The target is subtilisin inhibitor 1 from Andropogoneae.

Target sequence: MGRGGLSARSATAVVVDGGGNKELKSSWPETVGKHMVEAIAIIKSERQDVILELHTADDPQPPDYNDQRVCLFLDDSLIVVRTPVVG

Starting nanobody, numbered sequentially along the chain: QVQLVESGGGLVQAGGSLRLSCAASGFTSDNQIRAWFRRAPGKEREFVAAIRVFSGRTFYTDSVKGRFTISRDHAKNTVSLQMNSLRPEDTAVYYCATIDLPNLDLYWGQGTRVTVSA

Here is the predicted structure of the unmutated complex.
């Protein structure tokens, strides 16, 4: 039952100490205009832990926050039309 | 269990042609997008072409348009990449990839090497 516990929080110190020079990537603006296959390959190569969801271009972002979800908003040609973000 | 097996790689002179094939097994539906990617030595993997298996709709990166054709064979459950007018810069390991809808599971083959000599 290891959720959270102690190990989760060594990071408290901080994610931002002098060594914390990079945050966990949560946004992929570079995928806008790419075909969904390319976008999926990029996102999964950088964040293997996320779960992708497909949406049409005019769907709203789901109202609940999910820190493992990345929504792809696609036009009829399956081109990414909004920046994929964790949420 | 999902498996993708590429074949057809080899050594070819510039201006020549080569046909790659990707056989897929373990999928339960036609709701897939199949794609080819390539990785040249020292470079990032790049997208080449994709096909939506059900509809046959295709998409190509600009550098291969007019030279490469992605196609499907329903009977053999294969997707092929016909590569014509090959150039030395097409030298790479070519990977087949499949996205199984709706869950967006991404599967990769192990790659087939293409070398285009001047």
């Amino acid at each position: 039952m290891g959720r959270g516990g102690l190990s989760a929080r060594s990071a408290t110190a901080v994610v931002v100490d002098g060594g914390g020079n990079k945050e966990l990537k949560s946004s992929w603006p570079e995928t806008v205009g790419k075909h969904m296959v390319e976008a999926i390959a990029i996102i999964k190569s950088e964040r293997q832990d996320v779960i992708l969801e497909l949406h049409t271009a005019d769907d709203p972002q789901p109202p609940d926050y999910n820190d493992q979800r990345v929504c792809l908003f696609l036009d009829d040609s399956l081109i990414v039309v909004r920046t994929p973000v964790v949420g | 269990q999902v498996q993708l097996v590429e074949s057809g790689g080899g050594l070819v002179q510039a201006g020549g042609s080569l046909r790659l094939s990707c056989a897929a097994s373990g999928f339960t539906s036609d709701n897939q997008i199949r794609a080819w990617f390539r990785r040249a030595p020292g470079k990032e993997r790049e997208f080449v072409a994709a096909i939506r298996v059900f509809s046959g709709r295709t998409f190509y990166t600009d550098s291969v348009k007019g030279r490469f054709t992605i196609s499907r064979d329903h009977a053999k459950n294969t997707v092929s990449l016909q590569m014509n007018s090959l150039r030395p810069e097409d030298t790479a390991v070519y990977y087949c990839a499949t996205i199984d809808l709706p869950n967006l599971d991404l599967y990769w083959g192990q790659g087939t090497r293409v070398t285009v000599s001047a």

All structures here are computed rather than measured, as is every verdict on whether a substitution strengthens, weakens or preserves binding.

The first candidate carries L106W, in the binder's CDR3 loop, where Leu106 rests against the target's Ala41. With the starting design as the point of comparison, the predicted binding outcome is a large loss. The variant cannot be placed on the target with confidence. A plausible reading is that the broad, rigid indole needs more room than the surface beside this target helix offers. The starting sequence remains the working design.

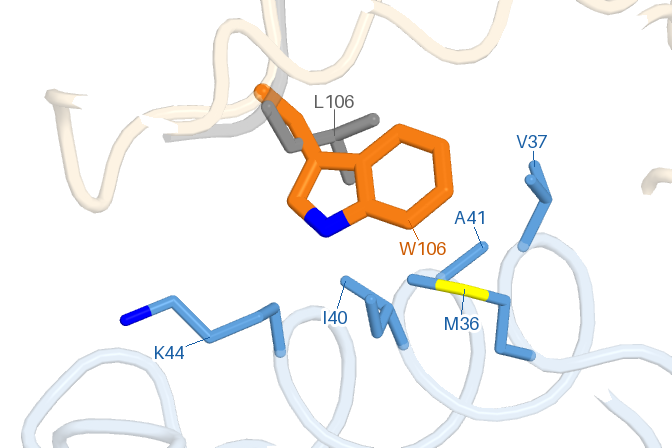
L106W is laid onto the earlier design's pose near target Ile40, Ala41 and Lys44, with the old side chain gray, the new one orange and target residues blue. Only one of the repeated predictions is pictured each time, with dashes for its possible hydrogen bonds; some don't hold up in repeat predictions, and the text doesn't count them.

A35L enlarges a CDR1 alanine whose methyl group meets the target's Val37. The binder bearing it is expected to engage the target less tightly than the working design does. No reliable arrangement of the complex emerges. Since alanine already reaches the valine, the extra carbons of leucine probably crowd it.

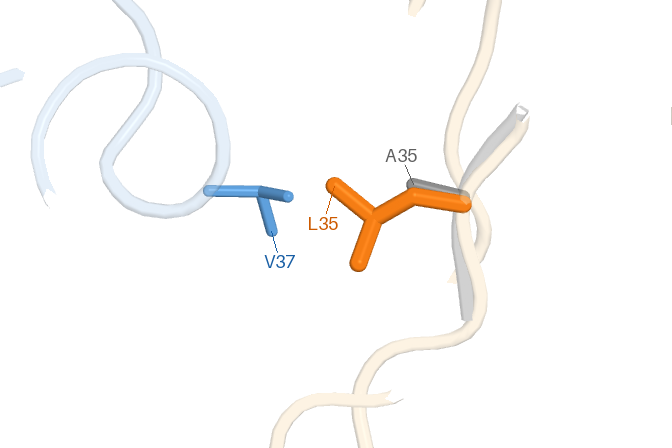
A35L is overlaid on the earlier design's pose beside target Val37.

In CDR2, R52V replaces an arginine that only grazes the target's Leu78. The substitution appears detrimental to predicted binding. The model settles on no convincing orientation, and so marginal an original contact does little to explain why.

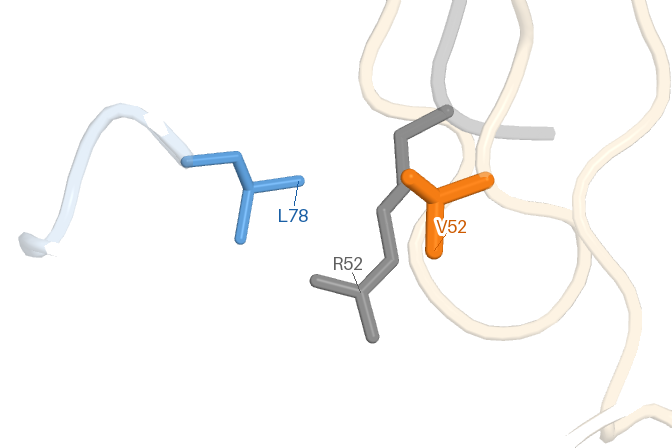
R52V is shown with target Leu78.

L106I moves the branch point of the binder side chain that lies against the target's Ala41. Set against the working design, the computed outcome is a wash. Ile106 keeps that contact, and the binder's Phe47 gains one with target Val37. An aliphatic group of the same volume seems to serve equally well, and leucine is retained.

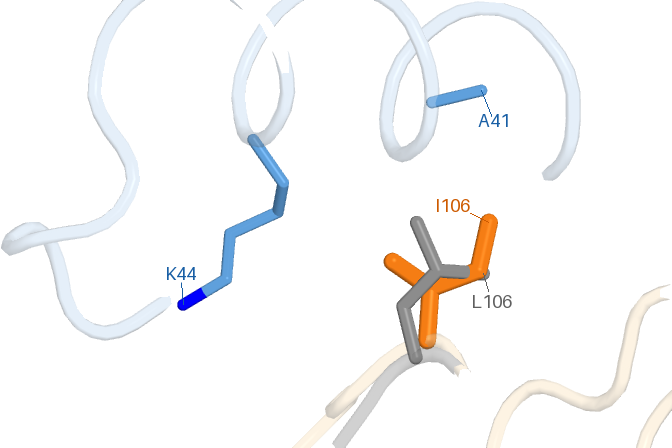
L106I is shown near target Ala41 and Lys44, with the old binder laid onto the new pose.

L106M exchanges the same leucine, the partner of target Ala41, for a flexible, unbranched side chain. This binder is predicted to hold the target about as tightly as the working design does. Met106 reaches the target's Ile40 as well as Ala41, and binder Phe47 again meets target Val37. Methionine can presumably adapt to the space leucine fills, but the added contacts bring no evident advantage and the substitution is not kept.

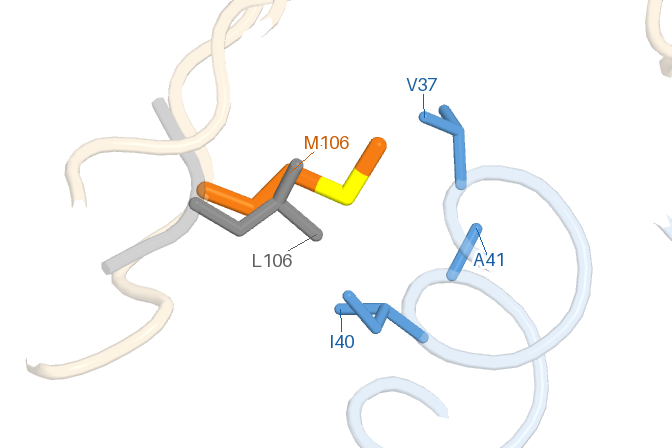
L106M is shown with target Val37, Ile40 and Ala41.

L101V shortens a CDR3 leucine that brushes the target's Met36 and Leu54. It appears inconsequential for modelled binding. Val101 has no persistent contact with the target, while elsewhere the binder's Ala50 comes against target His35. The leucine's glancing contacts probably contribute little in this setting. The working design is unchanged.

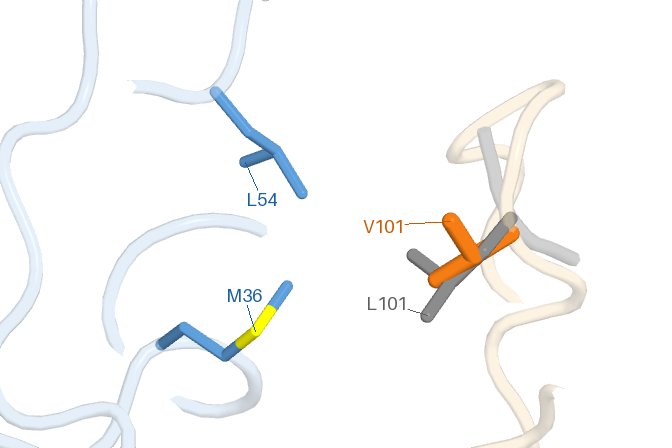
L101V is shown with target Met36 and Leu54.

I99V removes a single carbon from a CDR3 residue seated against Val37 and Ile40 of the target helix. Relative to the working design, the predicted outcome is a large gain. Val99 touches the same residues, so the identity of its partners does not explain the difference. One inference is that isoleucine slightly overfills the space, whereas valine preserves the branched, nonpolar surface and lets the loop sit more comfortably. This candidate becomes the working design.

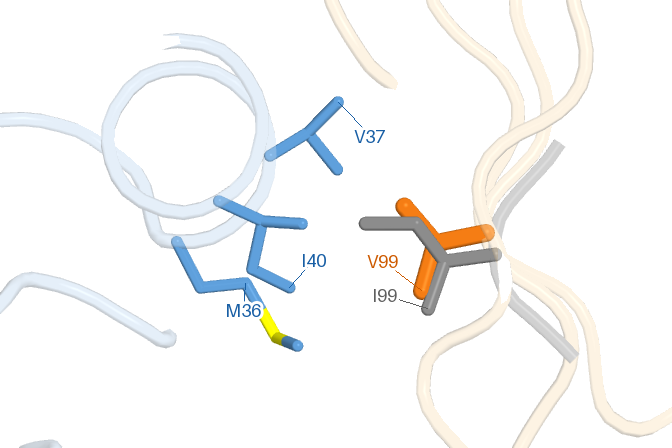
I99V is shown with target Met36, Val37 and Ile40.

R52Y puts an aromatic ring in place of the binder arginine that skims target Leu78. The resulting binder is expected to engage the target less tightly than the new working design does. Tyr52 finds no lasting partner on the target. As valine also fares worse here, arginine's charge or flexible reach may matter, although the contacts do not show how.

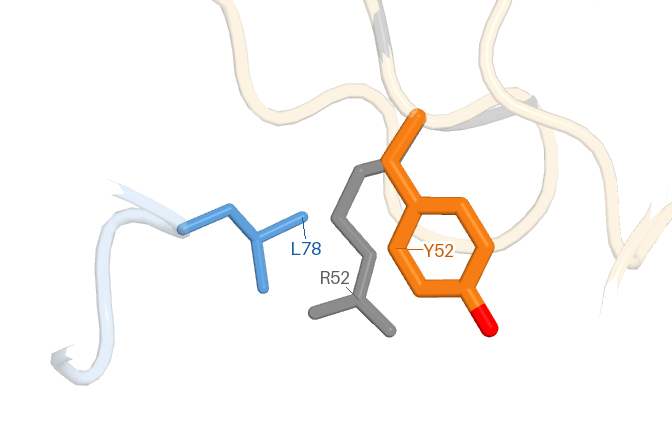
R52Y is shown with target Leu78.

A50N introduces an amide in CDR2, where the working design's Ala50 lies against the target's His35. In the prediction, it appears detrimental to binding. Asn50 stays against the histidine and forms a hydrogen bond with it, but the binder's Ala35 loses touch with target Val37. The new bond may not repay the cost of stripping water from the amide and disturbing the neighboring fit, and alanine stays.

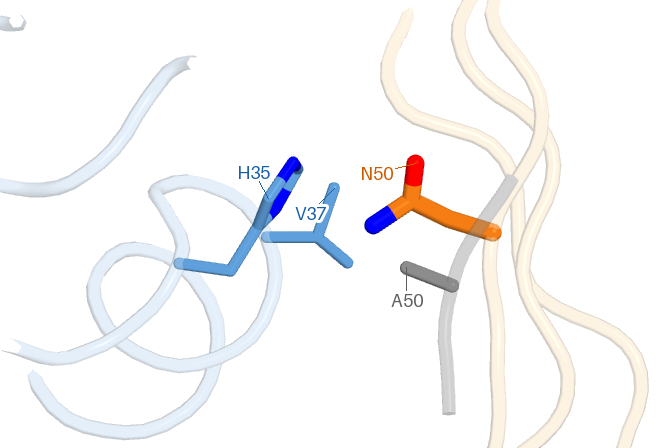
A50N is shown with target His35 and Val37.

R57H alters a CDR2 arginine that hydrogen-bonds to a target loop, at Ser77 and the backbone of Asp76. Compared with the working design, the computed result is essentially even. His57 keeps neither bond and makes no other consistent contact. These bonds therefore seem to add little, as often happens where water competes for the same groups. Arg57 is carried forward.

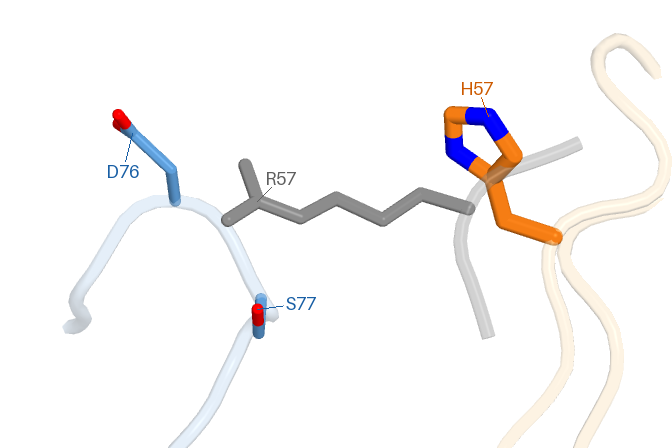
R57H is shown with target Asp76 and Ser77.

R52I places a branched hydrocarbon where the binder's Arg52 lightly meets target Leu78. This candidate is predicted to engage the target far less tightly than the working design does. Ile52 makes no sustained contact, binder Ala35 parts from target Val37, and binder Phe59 parts from target Ile79. Taken with the valine and tyrosine results, this suggests that arginine helps indirectly, perhaps by supporting the shape of the surrounding binding surface.

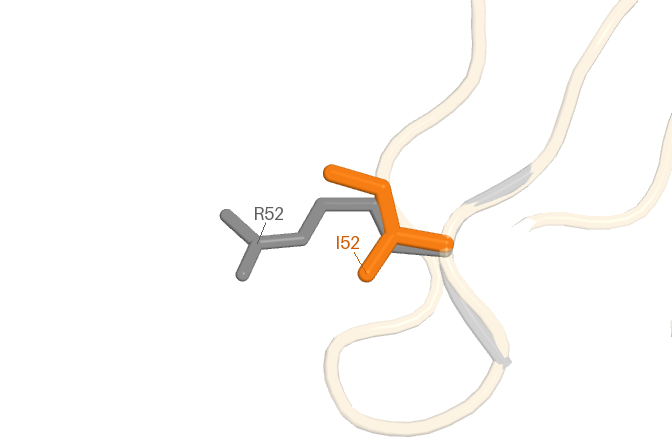
R52I is shown with the old binder laid onto the new pose and no target residue near enough to draw.

L104F changes a CDR3 leucine that spans Ile40 in the target's helix and Leu52 and Leu54 in one of its strands. It appears strongly detrimental to predicted binding. Phe104 retains those partners, but the binder shifts on the target. Its Phe37 and Trp108 both leave target Ala41, and its Leu106 leaves target Ile40. The larger ring probably acts as a wedge, keeping its own contacts at the expense of those along the helix.

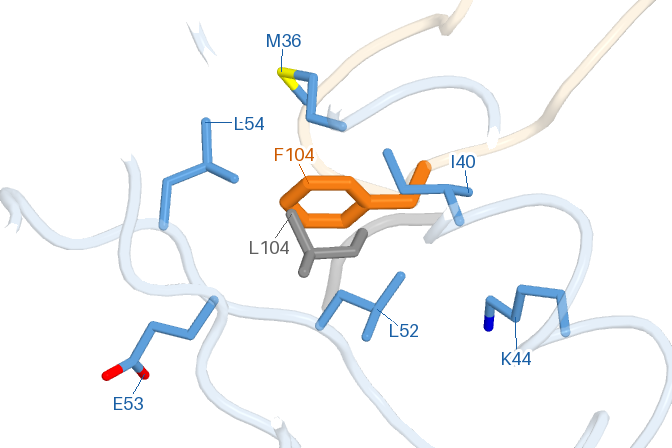
L104F is shown with target Ile40, Leu52, Glu53 and Leu54.

L104I offers the same target patch of Ile40, Leu52 and Leu54 an isomer of the binder's leucine. The modelled outcome is neither a gain nor a loss against the working design. Ile104 holds these contacts and also touches target Glu53. The patch seems to tolerate different branching much more readily than aromatic bulk. Leu104 remains in place.

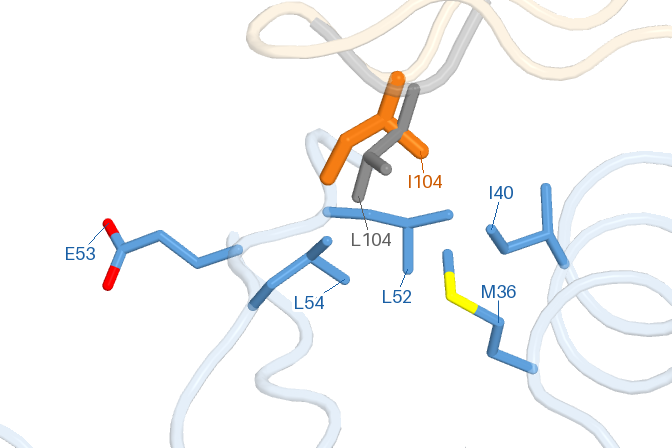
L104I is shown with target Ile40, Leu52, Glu53 and Leu54.

L106V trims the binder's Leu106, which in the current working design touches both Ile40 and Ala41 of the target. The binder bearing it is expected to hold the target much less tightly. Val106 still meets Ile40 but no longer reaches Ala41. Isoleucine and methionine, tested before I99V, both keep that contact, while tryptophan fares poorly. The position thus seems to need enough length to reach the alanine without much added bulk.

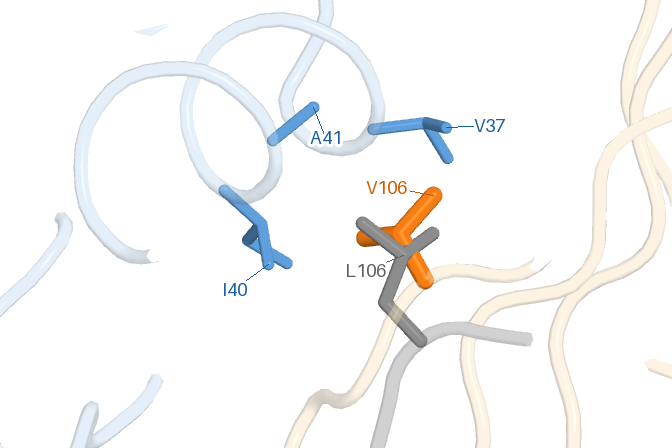
L106V is shown with target Val37, Ile40 and Ala41.

V99W installs tryptophan where the binder's Val99 nestles against target Val37 and Ile40. The substitution appears highly detrimental to computed binding. No trustworthy placement of the binder results. If even isoleucine is somewhat large for this space, an indole is likely to obstruct the loop's approach to the helix.

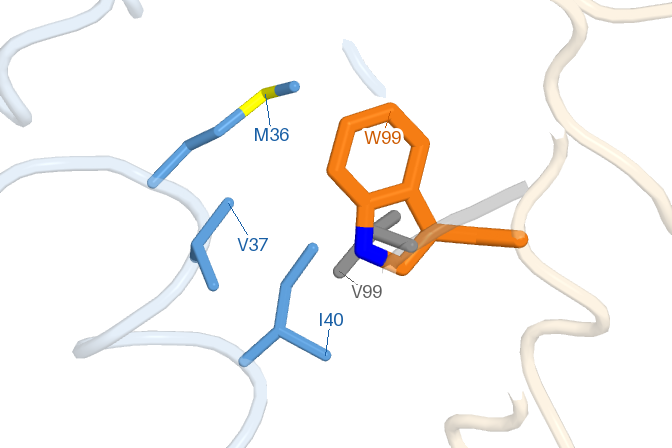
V99W is shown with target Met36, Val37 and Ile40.

V99Y replaces that same valine, beside target Val37 and Ile40, with a single ring bearing a hydroxyl. With the working design as reference, the predicted outcome is a large loss. The bound arrangement is again uncertain, so no new contacts can be assigned. Size offers the simplest interpretation, since valine outperforms each larger residue tried here.

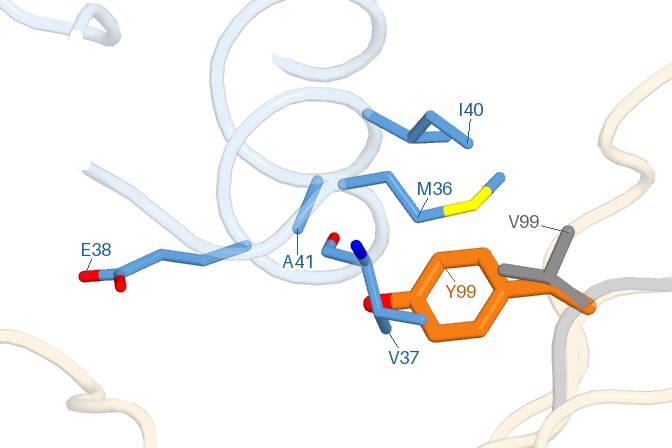
V99Y is laid onto the earlier design's pose near target Met36, Val37 and Ile40.

I33V takes one carbon from a CDR1 isoleucine in contact with the target's Met36, Val37 and Leu78. The binder bearing it is predicted to engage the target more tightly than the working design does. Val33 stays against Met36 and Val37 and gives up Leu78. The smaller side chain may fit the helix more easily, though the contacts alone do not establish this. I33V joins I99V in the working design.

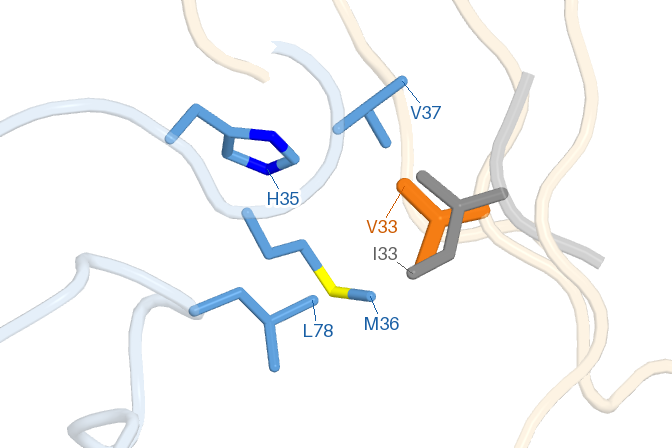
I33V is shown with target His35, Met36, Val37 and Leu78.

D100F swaps a charged CDR3 aspartate, which has no regular contact with the target, for a nonpolar ring. It appears beneficial to predicted binding. Phe100 likewise has no stable target partner, and the binder's Leu104 loses a contact with target Glu53, so the contacts leave the gain unexplained. A change in loop conformation or the removal of negative charge could contribute. The substitution is kept.

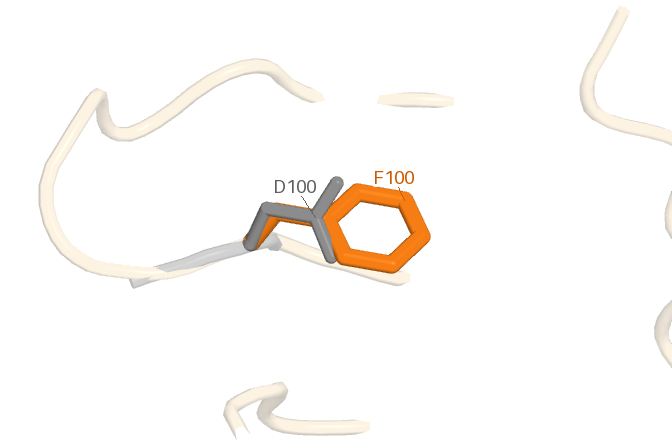
D100F is shown with no target residue close enough to draw.

The best design overall is I33V+I99V+D100F, which has a confidently modelled interface and is predicted to bind far better than the starting nanobody.

Its sequence is: QVQLVESGGGLVQAGGSLRLSCAASGFTSDNQVRAWFRRAPGKEREFVAAIRVFSGRTFYTDSVKGRFTISRDHAKNTVSLQMNSLRPEDTAVYYCATVFLPNLDLYWGQGTRVTVSA

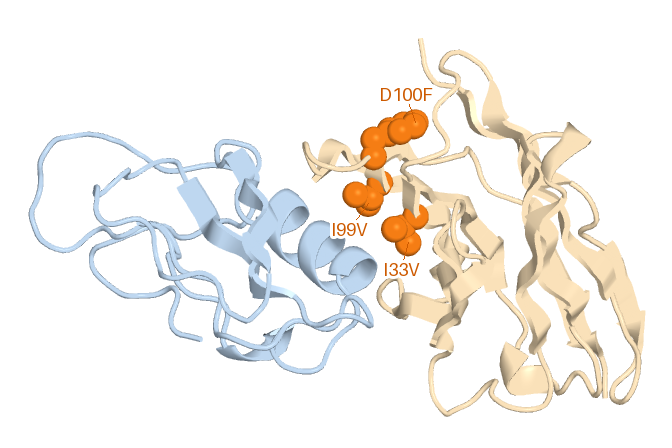
The final complex is shown with the target pale blue, the binder pale orange and the side chains of I33V+I99V+D100F as orange spheres.

The predictions favor a binder that fits a largely nonpolar surface closely around the target helix bearing Met36, Val37, Glu38, Ile40 and Ala41. Small side chains do best facing target Val37, with valine at binder positions 33 and 99 and alanine at 35. The binder's framework aromatics Phe37, Phe47 and Trp108 also meet the helix, and its Phe59 covers target His35 and Ile79, although none of these is tested by substitution.

Medium aliphatic residues suit binder position 104, which links the helix to the target's Leu52, Leu54 and Leu72, and position 106, which reaches target Ala41. Leucine or isoleucine serves at either, and methionine is also tolerated at 106. Elsewhere in the binder, the predictions prefer alanine to asparagine at 50, arginine to every replacement tried at 52, and phenylalanine to aspartate at 100, while the hydrogen bonds of Arg57 seem dispensable. They weigh against aromatic bulk at 99, 104 and 106, leucine at 35, and shortening 106 to valine. Against this target, predicted binding appears to depend more on well-matched side-chain size than on additional contacts.